# Fitting a nanobody to ribosomal protein bS16

How does a binder grip a surface where positively charged lysines sit among aromatic and aliphatic side chains? It must cover the greasy patches while leaving the charges either paired or in water. That is the problem posed by this largely helical site on bS16, a small ribosomal subunit protein from Gammaproteobacteria. All structures and binding outcomes here come from computational prediction, and none was measured.

Target: MLNIKLSKIGRKNKISYRIVVASSKSSKNSKFIEKIGFFNPFDKKNQFNININRFIYWKKCGSKISNRVKFIINKFHYLK

Starting nanobody: QVQLQESGGGLVQPGGSLRLSCAASGDRFSEFNVGWYRQAPGHQRELVAVKFSGDDEEYTESVKGRFTISRDNARKMVYLQMNSLKPEDTAVYYCNARWLDLDSPPIELYDYWGQGTQVTVSS

Computed backbone of the complex, before any changes:
């Protein structure tokens, strides 16, 4: 089963996230099929981006969207 | 379906306070990001404050430190406490509830508005 989820990157006190498509059997955050966006809570100028076309593609493939990704997409859709 | 009804508007002197209320009806209120917009004559509707379905909230710069948004999911209520009111705050204030349902095929946007409540700040 495929998931669209957050993957941690960066230093201990400046954590950032990739938005990735990964297998649900993967036990490691570094293993993913494709990076489709990012969420950088500490970068006020460029906090969030997602490749809409790749998001729709992987959703059509049956990927499950994590609650954290749903929340972030909803938040930044509201702020647009 | 969500229906929204604002109340608490009125006439107030500069420096005064008002508390706006928004009563929601319908299902899944906790899923929605909820907020307040305002529209003055001759201006476009602008975001004032939003309370996200999580714990986060955001304010437009001109109201930071003066306005406080809150929500009560159990009672399906959204509130805007407005302190230190200025003539520039005069507008019709609208309650909004918005949810992008990413699980639906196709993706559905739910975007509901109240009828508005007038706030007038004048000496």

Numbering runs sequentially along each chain, without an antibody numbering scheme. At the start, binder N33, Y37, V50, N96 and R98 surround target Y78. The CDR2 loop meets target F71, K75 and L79, while CDR3 reaches target F55, K59, K70, I73, N74 and H77. Every edit is to the binder, and each variant is built from and compared with the best design so far.

## CDR3 and the CDR2 edge

Problem: Could L102->M + L109->K, both in CDR3, boost affinity for the target?

Solution: No, predicted binding falls sharply. M102 keeps the leucine's contacts with target F55, K70 and I73, adding I65 and a backbone hydrogen bond to K59. K109 shifts from target H77 to Y78. Meanwhile, binder Y37 loses target Y78, binder E58 loses target L79, and binder S104 loses its bond to target K59. Local gains seem to come at the cost of the wider fit, though neither edit can be blamed alone.

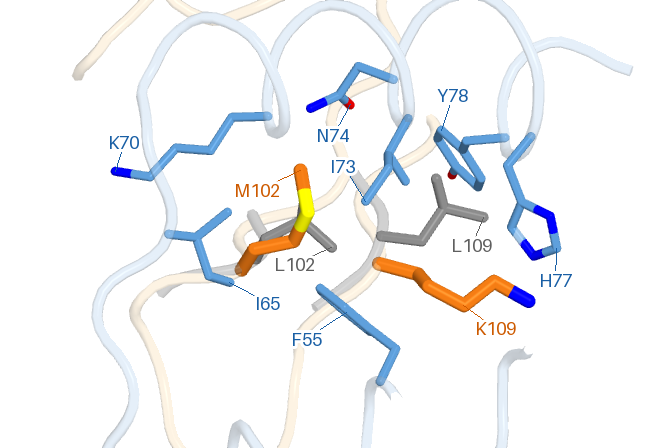
L102->M + L109->K, with old side chains in gray, new ones in orange, and target F55, I65, K70, I73, N74, H77 and Y78 in blue. These views use one predicted model apiece and draw its polar contacts as dashes; the text goes by what most predictions agree on, which may be fewer bonds.

Problem: Assess whether D56->T, in CDR2, is likely to gain or lose affinity.

Solution: Likely neither; predicted affinity holds. The aspartate forms a salt bridge with target K75, whereas threonine only grazes target F71. That bridge apparently contributes little, perhaps because water competes for both charges. The aspartate stays.

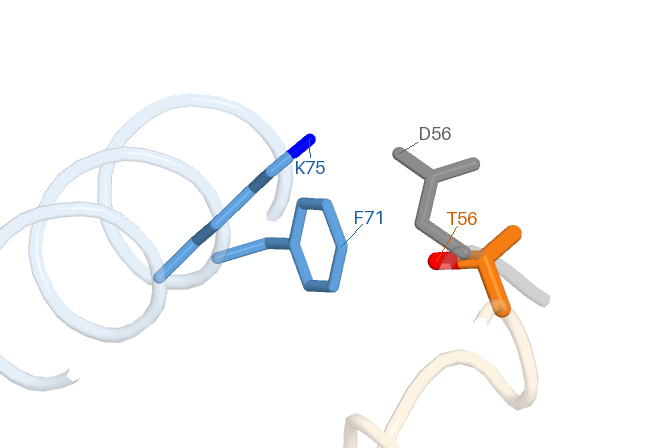
D56->T beside target F71 and K75.

Problem: Say plainly whether G35->E + D56->L, in CDR1 and CDR2, helps or harms binding.

Solution: It harms predicted binding severely, and no reliable pose emerges. Binder G35 lies at the edge of target Y78, where glutamate could introduce crowding and an unpaired charge. Leucine cannot pair with target K75, but neither can the tolerated threonine. This casts suspicion on position 35 without proving it responsible.

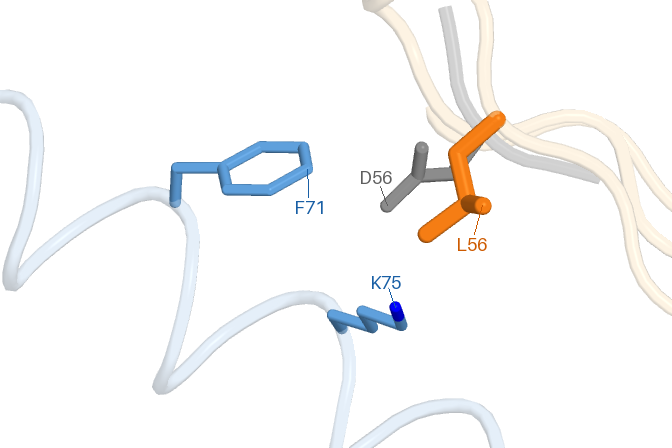
D56->L near target F71 and K75, with the variant laid onto the earlier design's pose.

Problem: Make a call on G54->K + L102->I, in CDR2 and CDR3: keep, cut or indifferent?

Solution: Cut; predicted binding is far worse, with no dependable placement on the target. Replacing the glycine that skims target F71 brings a positive charge to a lysine-rich surface. Isoleucine branches closer to the backbone than leucine and may fit target F55, K70 and I73 less well. Either edit could be responsible.

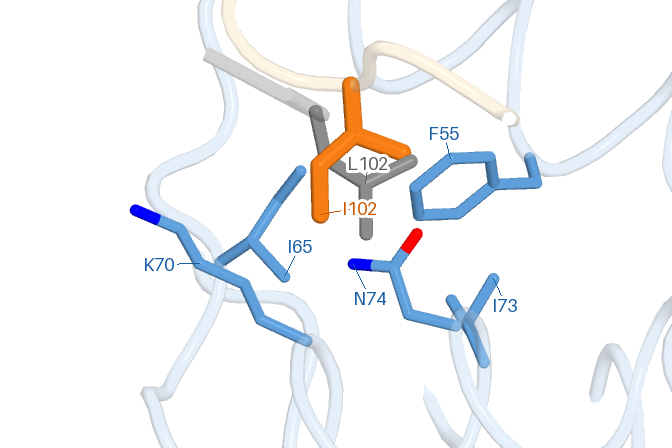
L102->I with target F55, I65, K70, I73 and N74.

Problem: Is complex formation favored or disfavored by D56->E, in CDR2?

Solution: Favored, according to the prediction, and this becomes the best design so far. Glutamate retains the salt bridge to target K75 and also rests against F71, while binder D103 gains packing on target K70. Since aspartate and threonine perform alike, the advantage plausibly comes from the extra methylene, which lets one side chain reach both the ring and the charge.

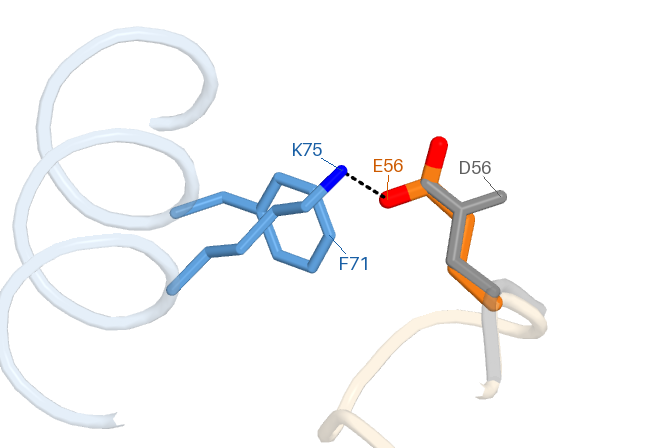
D56->E beside target F71 and K75.

## Along CDR3 and CDR1

Problem: Could P106->R + E108->R, both in CDR3, boost affinity?

Solution: Yes, it likely does, and both arginines join E56 in the best design so far. Neither position holds a steady target contact before or after, so contacts do not explain the gain. Adding positive charge is also an unexpected way to suit a basic target. A change in loop shape is possible, but neither edit can take the credit alone.

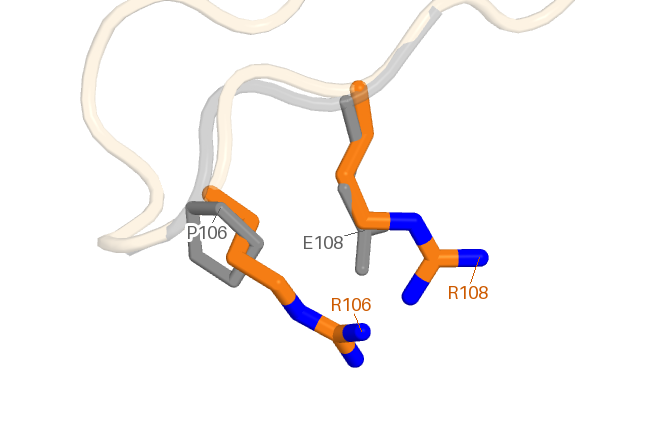
P106->R + E108->R, with no target residue close enough to draw.

Problem: Assess whether G35->L + L100->I, in CDR1 and CDR3, is likely to gain or lose affinity.

Solution: Likely to lose a great deal. L35 presses on target Y78, which glycine only brushes. I100 keeps the backbone hydrogen bond to target N74 and the contact with H77, adding packing on N74. Binder F52 and E58 also gain contacts with target Y78, but binder N33 and Y37 no longer pack against it, and F52 loses target L79. Bulk at position 35 may displace the tyrosine from its seat, although the paired edit leaves this uncertain.

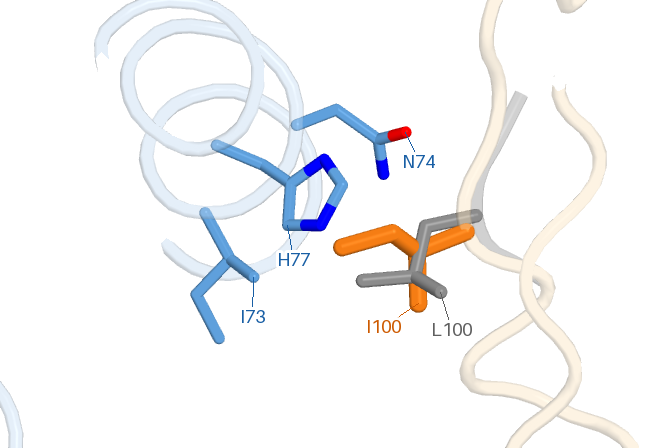
L100->I with target I73, N74 and H77.

Problem: Say plainly whether E31->D, in CDR1, helps or harms binding.

Solution: Neither, really; predicted binding is level. Neither acid makes a lasting target contact, so shortening the side chain while keeping its charge probably changes little. E31 stays.

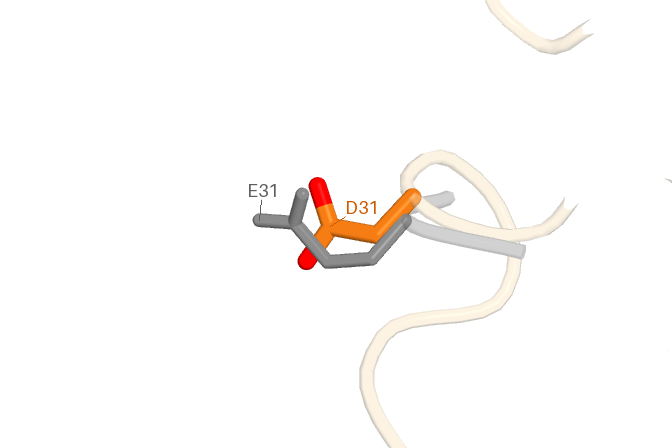
E31->D, with no target residue within drawing range.

Problem: Make a call on I107->Y, in CDR3: keep, cut or indifferent?

Solution: Cut; predicted binding worsens. In the best design so far, isoleucine lies against target F55 and K59. Tyrosine gives up both for a glancing touch on target I56, and binder D103 stops packing on target K70. A compact aliphatic group seems to fit here better than a long, flat ring.

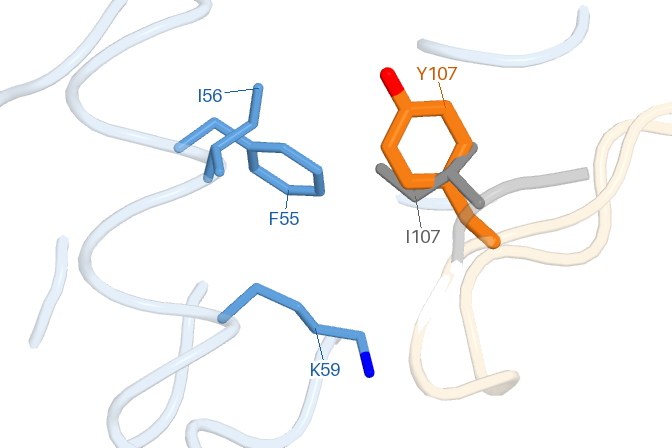
I107->Y with target F55, I56 and K59.

## Around target Y78 and N74

Problem: Is complex formation favored or disfavored by F52->Y, in CDR2?

Solution: Disfavored, in the prediction. Phenylalanine spans target F71, K75 and L79, but tyrosine keeps only F71 and K75. Binder E58 also loses target L79, and a new hydrogen bond from binder R98 to the backbone of target Y78 does not compensate. The added hydroxyl may be awkward in this greasy patch, so F52 stays.

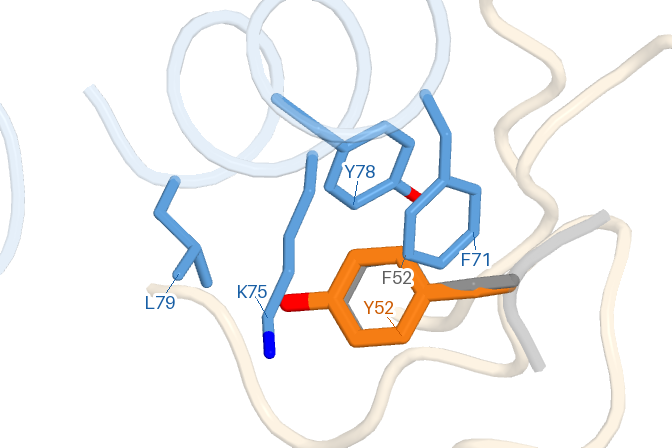
F52->Y with target F71, K75, Y78 and L79.

Problem: Could N96->F, in CDR3, boost affinity?

Solution: No, it likely weakens binding greatly. Asparagine hydrogen-bonds to target Y78, while phenylalanine finds no steady contact. Binder Y37 and V50 lose Y78 too. Binder E58 trades target L79 for a salt bridge with K75, and binder R98 gains a bond to the target Y78 backbone. The tyrosine's seat appears to need a small polar partner here, and the edit is dropped.

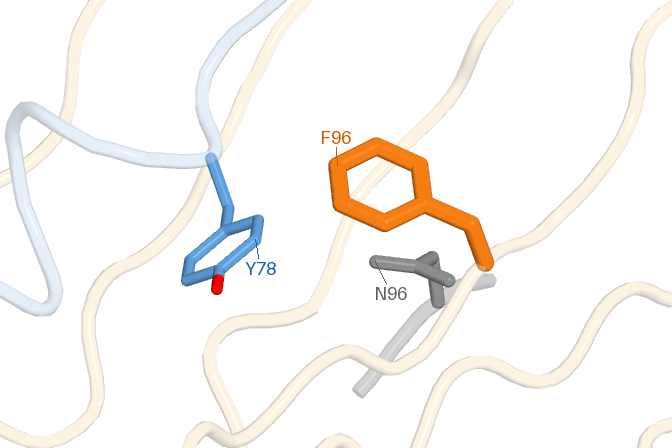
N96->F beside target Y78.

Problem: Assess whether W99->S, in CDR3, is likely to gain or lose affinity.

Solution: Likely to lose heavily, with no convincing pose remaining. Tryptophan makes only marginal contact with target N74, too little to explain the loss. Its large ring may instead support the loop that presents binder R98 and L100. W99 stays.

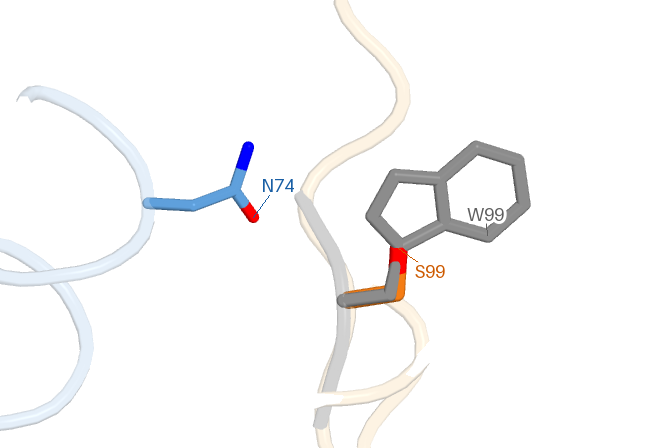
W99->S near target N74.

Problem: Say plainly whether F32->Y + L109->P, in CDR1 and CDR3, helps or harms binding.

Solution: Neither, really; predicted binding barely moves, and the pair is not adopted. Position 32 has no steady target contact with either ring. Proline gives up the leucine's contact with target H77, and binder D103 loses its packing on target K70. However, binder R98 picks up target H77 and a hydrogen bond to the target Y78 backbone, which may offset those losses.

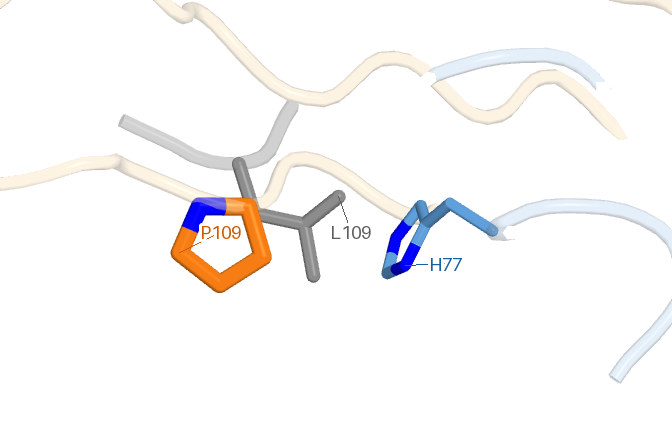
L109->P near target H77.

Problem: Make a call on V34->I, in CDR1: keep, cut or indifferent?

Solution: Indifferent; predicted binding is flat. Both side chains only skirt target Y78, so the extra carbon seems to add nothing to the interface. V34 stays.

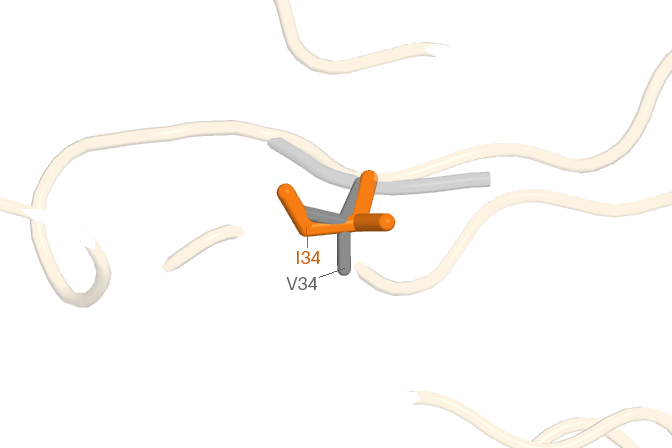
V34->I, with no target residue near enough to show.

## CDR2 and the contact with target K59

Problem: Is complex formation favored or disfavored by S53->G + S104->T, in CDR2 and CDR3?

Solution: Strongly disfavored in the model. Position 53 still grazes target F71, position 104 keeps its backbone hydrogen bond to target K59, and binder F52 gains target Y78. These contacts do not account for the loss. Glycine might loosen CDR2, or threonine's branching might strain CDR3.

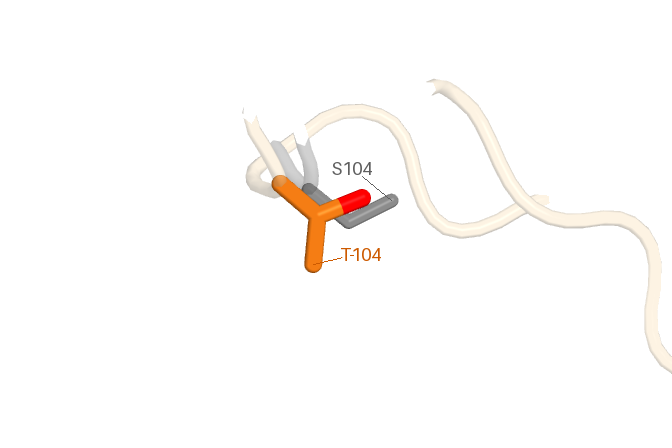
S104->T, with no target residue close enough to draw.

Problem: Could E58->F + S104->L, in CDR2 and CDR3, boost affinity?

Solution: No, predicted binding drops steeply. F58 touches target L79 as glutamate does, and L104 retains the backbone bond to target K59. Contacts again offer no explanation, though both edits add hydrophobic bulk without finding new partners. Both variants that enlarge S104 fare badly, but neither isolates it.

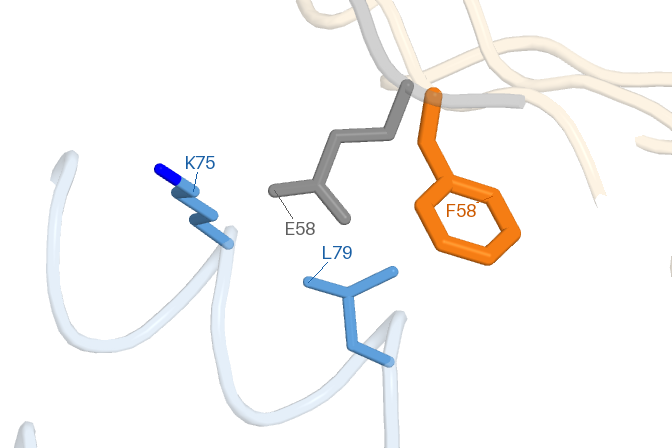
E58->F with target K75 and L79.

Problem: Assess whether F52->L, in CDR2, is likely to gain or lose affinity.

Solution: Likely to lose a lot. Leucine holds target F71 and K75 but, like tyrosine, misses L79. Hydrophobicity alone is apparently insufficient: phenylalanine seems to have the shape to span all three without adding a polar group.

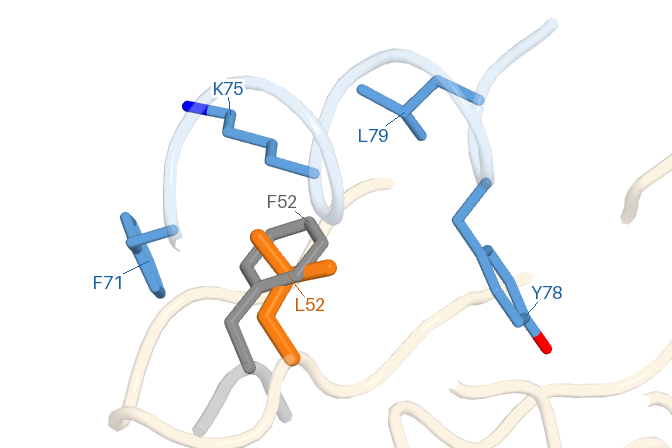
F52->L with target F71, K75, Y78 and L79.

## What this target wants from a binder

The best design overall carries D56->E + P106->R + E108->R. It is predicted to bind better than the starting nanobody, with moderate confidence in the modelled interface.

Final nanobody: QVQLQESGGGLVQPGGSLRLSCAASGDRFSEFNVGWYRQAPGHQRELVAVKFSGDEEEYTESVKGRFTISRDNARKMVYLQMNSLKPEDTAVYYCNARWLDLDSPRIRLYDYWGQGTQVTVSS

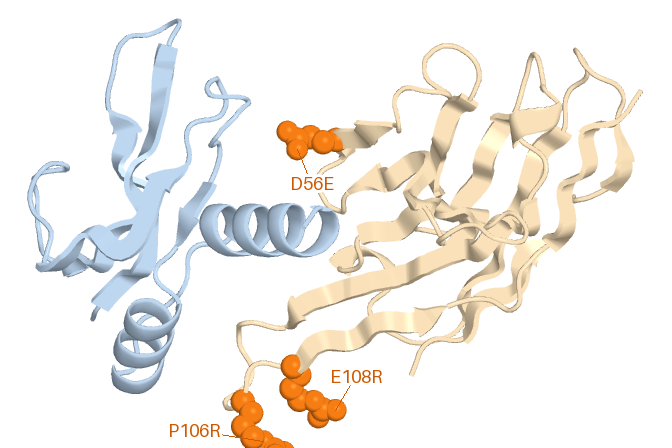
The whole final complex, with the target in pale blue, the binder in pale orange, and side chains that differ from the start as orange spheres.

The predictions favor a snug seat for target Y78, formed by binder N33, Y37, V50 and R98, with the small polar N96 supplying a hydrogen bond. In CDR2, they favor phenylalanine at 52 across target F71, K75 and L79, and glutamate at 56, long enough to reach both F71 and K75.

In CDR3, they favor compact aliphatic I107 against target F55 and K59, and the bulky W99 despite its slight contact. The best design also keeps L100 at target N74 and H77, L102 at target F55, K70 and I73, D103 paired with target K70, and S104 bonded through backbone to target K59, although none is tested alone. Arginines at 106 and 108 are favored as a pair, for reasons that remain unclear.

The predictions argue against phenylalanine at binder position 96, tyrosine at 107, serine at 99, and tyrosine or leucine at 52. More tentatively, they discourage enlarging G35 or S104. Conservative edits at 31 and 34 make little difference, and new contacts tend not to pay when existing packing around target Y78 and L79 is lost.